A histidine on a helix, with a leucine-bearing loop and a valine–leucine pair nearby, marks the site considered here. It belongs to an anthranilate synthase/aminodeoxychorismate synthase-like glutamine amidotransferase from Actinomycetes, the target of a 69-residue minibinder. All structures and binding outcomes below are computed predictions, not measurements.

Target: MRPDVIVVDHHDSYTWNLVHLVASVTGVLPRVVQHDEVEPADVLRHSHVVLSPGPGHPASPADFSVGNAVLLAGERPVLGVCLGMQGLVTAYGGTVDRLPPAHGEVAAISHDGLGVYAGVPQGFAAVRYHSLGAVSLPPSLEATAWSEDGVVMGVRHADLPLEGVQFHPESVLSEHGADLIGNFLA

Starting binder: MIEELLEALEEYKEDGTPYVEYVRKDGGYYVRLYIYDEDQRLLKVLPAKLDEEDFEKLMEAIYEIYLKR

The predicted pose of the binder on its target:
């Protein structure tokens, strides 16, 4: 069964880089929809969901609409990127708040070697663009990756096929983006 | 590196649609070239790190081979 990926766009300047990264793994451009112009049932018809980066705060419906319902349904594998990870955190009762901002800097990422990180080298380079991050996680989520300064860079749901990354695997400056997507889709 | 990108553009000139993403950093360009067919299926993907001269060659080749038509 070939994955049928939908990318939910939160009006992000770089969503098309993410779309092309997905295509580099699947061999075909995924469907792209706007987060505030689609119903949860429409999204959940696809085999895999990718929640894009975006501006704003995940607790604001204006900034993060369909993703909350999709994450809480827990019916399909979901990968949240940046805002999408933050949405996973808040959907399950965690807290997202201001952190020292990252303005496109490349960070070394340590990780747990599981899920999307299977077979990915420790300390791989990835780009950070964010002023918000996870400051507390509920019992249902585990931290899975970190930057050198100790900021949570990845989370995974303990029981459901839901993962998030704070860094931007879609950036040309990030290493192993295709490997992370491949692991997500496996 | 630039040679592989130019070869791919030429190889798929009849059937392909290129897309290039890049970031300028440290006096150079980090590039990913994607080429798709008319059914949105991926034909090729090539990453590269290019200096300014080679980046200009890439953009000129895309213009001459694909956009000038």
């Amino acid at each position: 069964m070939r994955p049928d990926v939908i990318v939910v766009d939160h009006h992000d300047s770089y969503t098309w880089n993410l779309v092309h990264l997905v295509a580099s793994v699947t061999g075909v451009l995924p469907r792209v929809v706007q987060h505030d112009e689609v119903e949860p049932a429409d999204v959940l018809r696809h085999s895999h969901v990718v929640l894009s980066p975006g501006p704003g705060h995940p607790a604001s419906p204006a900034d993060f609409s369909v993703g909350n319902a999709v994450l809480l349904a827990g019916e399909r594998p979901v990968l949240g990127v940046c805002l999408g990870m933050q949405g996973l955190v808040t959907a399950y009762g965690g807290t997202v708040d201001r952190l020292p901002p990252a303005h496109g800097e490349v960070a070394a990422i340590s990780h747990d070697g599981l899920g999307v990180y299977a077979g990915v080298p420790q300390g791989f380079a990835a780009v950070r663009y964010h002023s918000l991050g996870a400051v507390s996680l509920p019992p249902s989520l585990e931290a899975t990756a970190w930057s050198e300064d100790g900021v949570v860079m990845g989370v995974r749901h303990a029981d459901l096929p839901l993962e998030g990354v704070q860094f931007h695997p879609e950036s040309v400056l990030s290493e192993h983006g295709a490997d992370l997507i491949g692991n997500f889709l496996a | 590196m630039i040679e592989e990108l130019l070869e791919a553009l030429e190889e798929y000139k009849e059937d392909g649609t290129p897309y290039v993403e890049y970031v300028r950093k440290d006096g150079g360009y980090y590039v990913r070239l994607y080429i798709y067919d008319e059914d949105q299926r991926l034909l090729k993907v090539l990453p590269a790190k290019l200096d300014e001269e080679d980046f200009e060659k890439l953009m000129e080749a895309i213009y001459e081979i694909y956009l000038k038509r």

Every replacement is in the binder. Each mutant is made from and compared with the working design, the best so far.

Q: What does Lys25Leu do?

A: It is expected to make little difference and is not kept. Either side chain rests against target Leu173 from the binder's first strand, so lysine's hydrocarbon stem may already suffice. Binder Tyr19 also gains a hydrogen bond to target Asn17, without evident benefit.

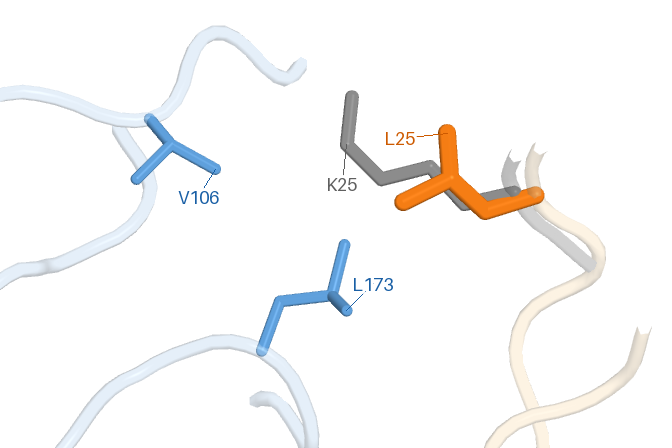
Lys25Leu near target Val106 and Leu173, with the old side chain gray, the new one orange and target residues blue. These views use one predicted model apiece and draw its polar contacts as dashes; the text counts only contacts that most of the models share.

Q: What about Glu21Val, on the same strand?

A: This is expected to help greatly, and the mutant becomes the working design. Like glutamate, valine touches target Asn17 and Val172, but it probably spares the cost of burying a charge beside a nonpolar side chain. The gain comes even though binder Arg32 loses its hydrogen bonds to the backbone of target Glu170 and Ser171.

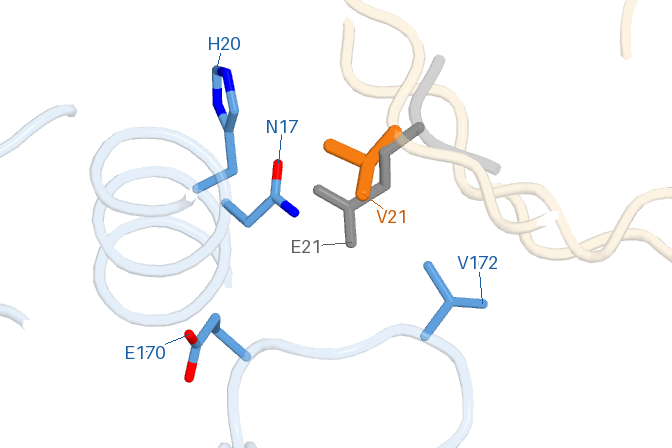
Glu21Val with target Asn17, His20, Glu170 and Val172.

Q: How do Tyr19Glu, Val23Ala and Gln40Gly fare together?

A: Predicted binding is about the same, so the working design stands. Glu19 still meets target His20, while Ala23 keeps target Leu173 but gives up Val172. In a binder loop, Gly40 loses glutamine's packing against target Leu29 yet retains the backbone hydrogen bond to it, which needs no side chain.

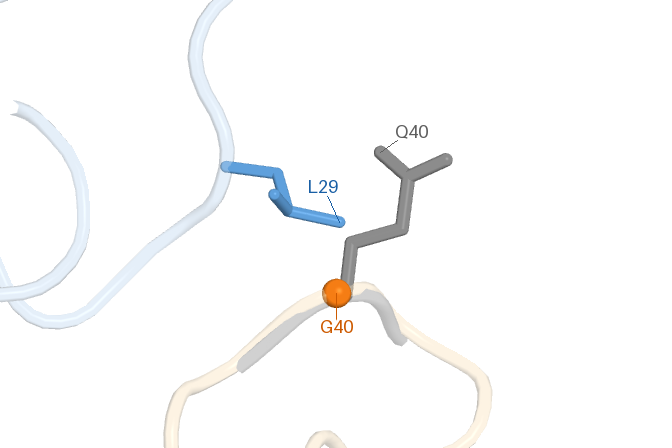
Gln40Gly beside target Leu29.

Q: What follows from Val45Leu, on the third strand?

A: The replacement is expected to help and is carried forward. Valine has no steady contact with the target, whereas the longer leucine just reaches target Ser24. It may fill space at the interface's edge, though so faint a contact explains little.

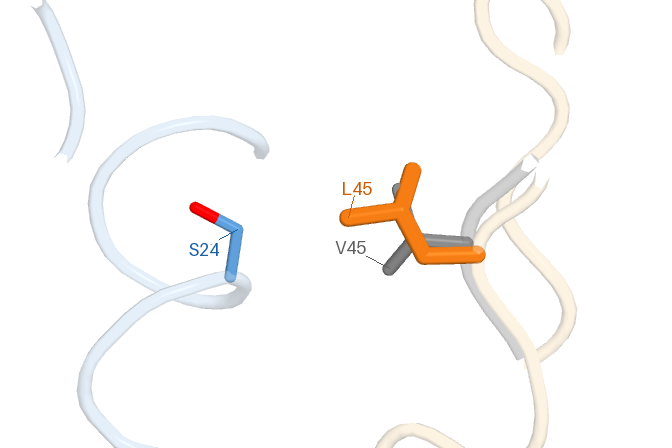
Val45Leu near target Ser24.

Q: What happens with Tyr30Gln, Arg32Lys, Gln40Leu and Leu42Glu?

A: The set is expected to hurt badly and is dropped. The binder sits differently: position 30 leaves target Leu173, position 32 loses its light contacts around target Val172, and position 42 loses its packing and backbone hydrogen bond with target Gly27. Leu40 lies against target Val172 instead of Leu29. No single replacement can be blamed.

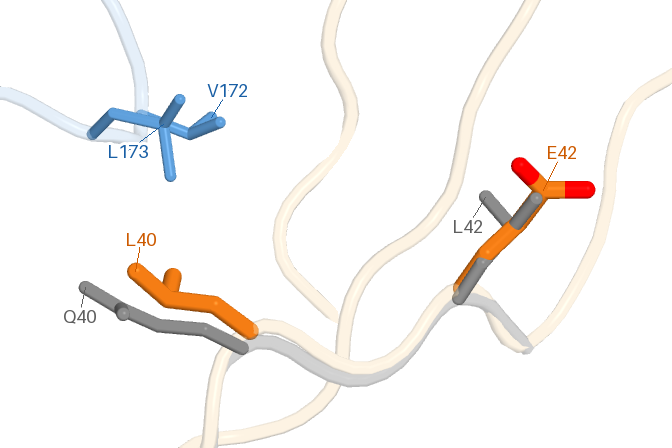
Gln40Leu and Leu42Glu with target Val172 and Leu173, the old binder laid onto the new pose.

Q: What does Tyr22Glu bring?

A: It is expected to hurt severely and is not adopted. Both residues only graze target Val172, so the contacts do not explain the loss. Because side chains alternate along a strand, Tyr22 probably points toward the binder's own core, where a charge would fit poorly.

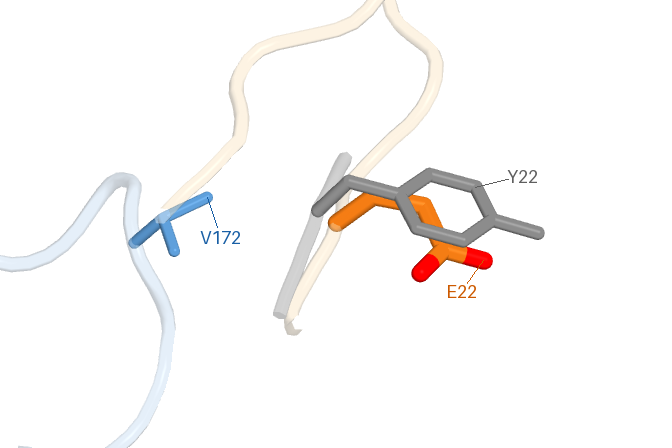
Tyr22Glu near target Val172.

Q: How about Tyr19Ala, Val21Thr, Tyr34Phe and Gln40Gly?

A: Together they are expected to hurt, and the working design stays. Ala19 and Phe34 still touch target His20, and Gly40 keeps the backbone bond to target Leu29. Thr21 contacts target Asn17 and His20 but lets go of Val172. That lost nonpolar contact could matter, as could the shrinking of position 19.

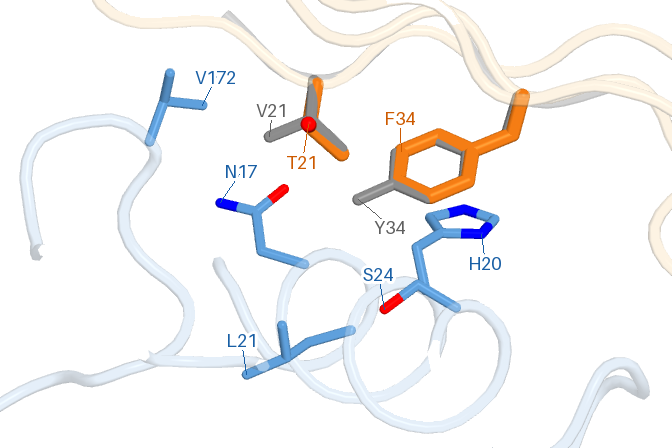
Val21Thr and Tyr34Phe among target Asn17, His20, Leu21, Ser24 and Val172.

Q: What comes of Val23Ala, Tyr34Phe, Gln40Gly and Ala61Arg?

A: This combination is expected to help and becomes the working design. Ala23 again retains target Leu173 without Val172, and Gly40 retains the backbone bond to target Leu29. Phe34 lies against target His20 as tyrosine does, suggesting the hydroxyl is dispensable. Position 61, on the second helix, has no steady target contact either way. No new contact explains the gain, which belongs to the group.

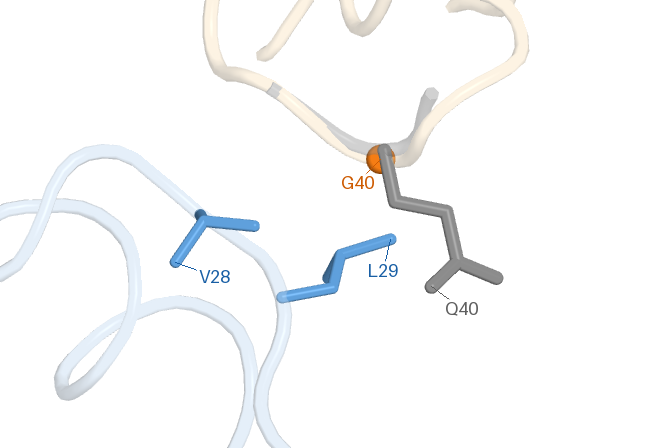
Gln40Gly with target Val28 and Leu29.

Q: What is the effect of Tyr36Ser, on the second strand?

A: This replacement alone is expected to hurt greatly, and it is discarded. Tyrosine hydrogen-bonds to target His20 and nestles against His20, Ala23 and Leu29 of the target. With serine, the binder cannot be placed reliably. Serine also has a hydroxyl, but presumably lacks the reach and ring surface to span these residues.

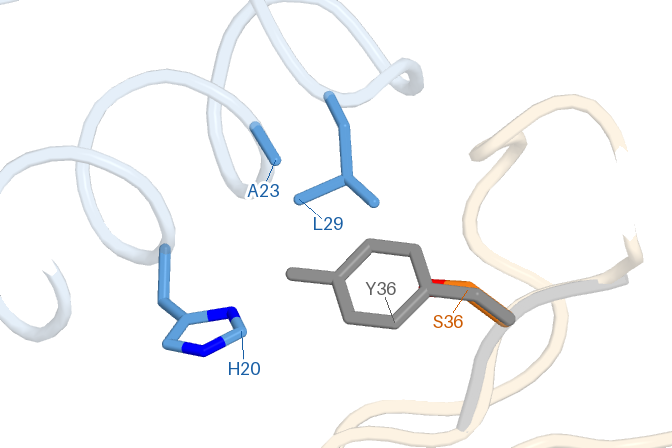
Tyr36Ser with target His20, Ala23 and Leu29, the mutant laid onto the earlier pose.

Q: What do Glu14Asp, Asp51Thr and Tyr66Arg do?

A: They are expected to help, and all are carried forward. Positions 14 and 51 lie in loops and 66 on the second helix, and none steadily touches the target before or after. Contacts offer no explanation, though the binder's fold or overall charge might.

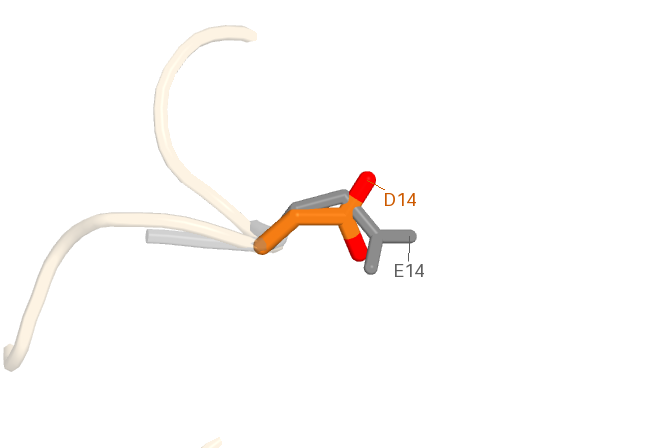
Glu14Asp, with no target residue close enough to draw.

Q: And Ile2Leu, Tyr19Glu and Lys57Arg?

A: They are expected neither to help nor to hurt appreciably, and are left behind. The conservative helix replacements at 2 and 57 make no steady target contact. Glu19 takes over tyrosine's contact with target His20, again suggesting that this position needs no ring.

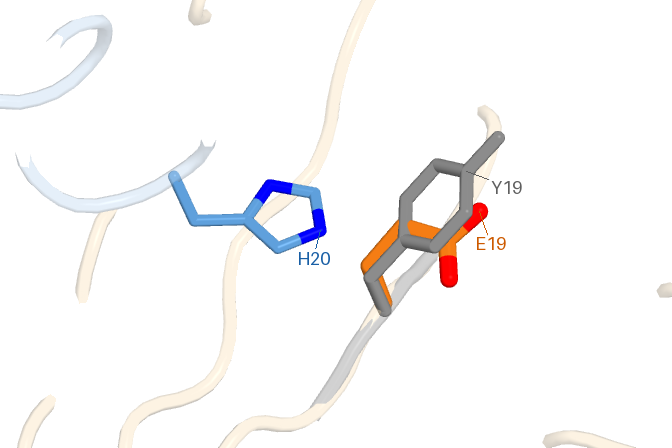
Tyr19Glu beside target His20.

Q: Where do Ala23Pro, Arg32Tyr and Asp39Ile lead?

A: They are expected to hurt a great deal and are not kept. In the working design, these positions meet target Leu173, Val172 and, faintly, Val28, respectively. The mutant has no dependable placement. Proline may disrupt the strand, or tyrosine may crowd the target loop, but the effects cannot be separated.

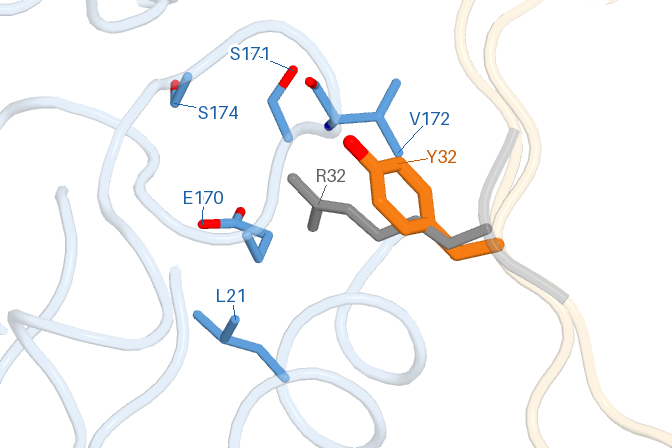
Arg32Tyr with target Leu21, Glu170, Ser171, Val172 and Ser174, the mutant laid onto the earlier pose.

Q: What does Tyr22Glu do in the present working design?

A: Again it is expected to hurt severely and is dropped. Where tyrosine brushes target Val172, glutamate, in a new pose, forms a salt bridge with target Arg31 and a backbone hydrogen bond with target Val32. Binder Arg32 loses target Val172. These attractive new bonds may simply reflect a disturbed binder settling elsewhere.

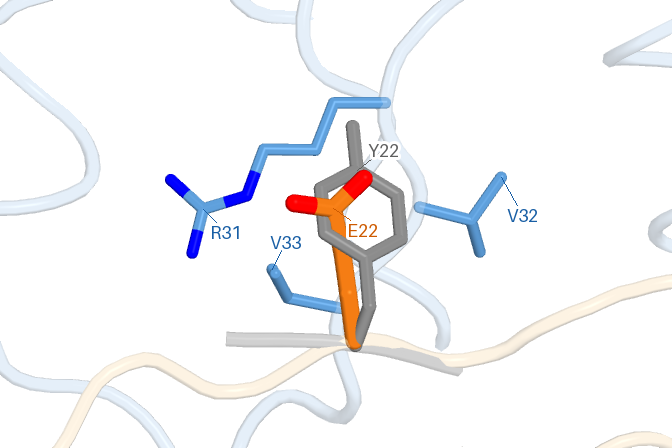
Tyr22Glu with target Arg31, Val32 and Val33, the old binder laid onto the new pose.

Q: How do Tyr30Thr, Arg32Ala and Leu42Thr fare?

A: The trio is expected to hurt badly, so the working design remains. The original residues cover target Leu173, Val172 and Gly27, respectively, and the mutant's position on the target is uncertain. The shorter side chains plausibly remove packing from both ends of the interface.

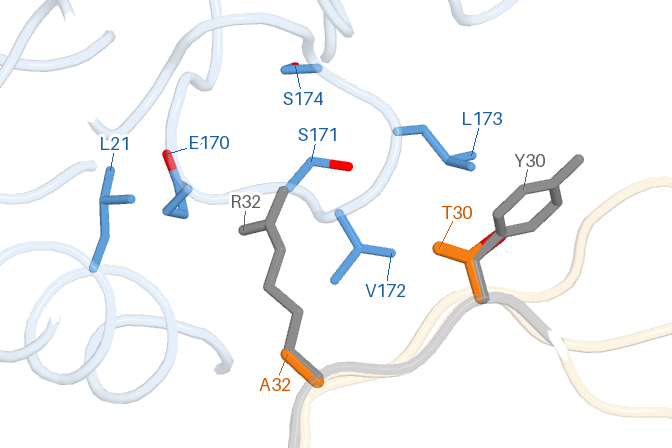
Arg32Ala and Tyr30Thr near target Glu170, Ser171, Val172 and Leu173, the mutant laid onto the earlier pose.

Q: What results from Val21Ile, Tyr30Met and Tyr36His?

A: This mutant is expected to hurt greatly and is set aside. Ile21 keeps target Asn17 and Val172 but loses His20, and Met30 trades target Leu173 for Val172. His36 still touches target His20 and Leu29, but loses the hydrogen bond and the contact with target Ala23. New contacts from binder Tyr19 to target Trp16 and Asn17 do not compensate. The loss echoes Tyr36Ser, although any of these replacements could contribute.

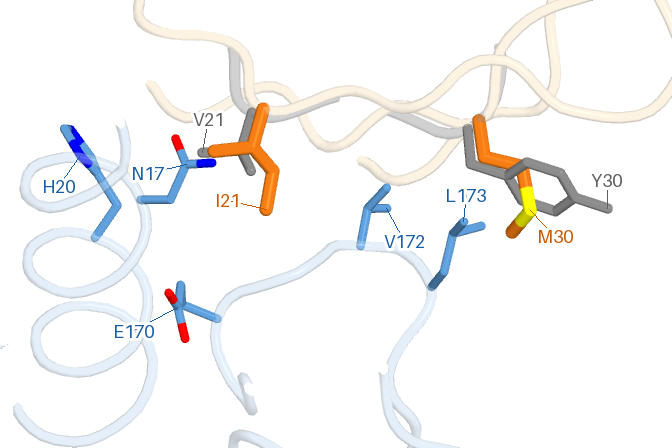
Val21Ile and Tyr30Met with target Asn17, His20, Glu170, Val172 and Leu173.

The best design overall carries Glu14Asp, Glu21Val, Val23Ala, Tyr34Phe, Gln40Gly, Val45Leu, Asp51Thr, Ala61Arg and Tyr66Arg. It is predicted to bind far better than the starting binder, with a confidently modelled interface.

Final binder: MIEELLEALEEYKDDGTPYVVYARKDGGYYVRLFIYDEDGRLLKLLPAKLTEEDFEKLMERIYEIRLKR

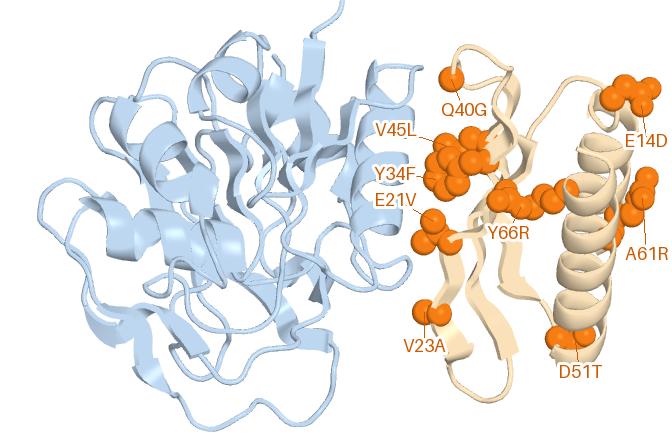
The final complex, with the target pale blue, the binder pale orange and side chains that differ from the start as orange spheres.

For this target, the predictions favor a largely nonpolar sheet face over target His20, Val172 and Leu173. The clearest preferences in the binder are tyrosine at 36, supplying a ring and a hydrogen bond to target His20, and a small nonpolar valine at 21. Leucine is favored over valine at 45, and phenylalanine serves at 34. Binder positions 40 and 42 contribute backbone hydrogen bonds to target Leu29 and Gly27, with glycine sufficient at 40. The bulky Tyr30, long Arg32 and nonpolar Leu42 appear worth keeping, though they are only ever replaced in groups. Binder positions 19, 23 and 25 accept some variation.

The predictions weigh against glutamate at binder position 21 or 22 and serine at 36, and more tentatively against proline at 23 or shortening positions 30, 32 and 42 together.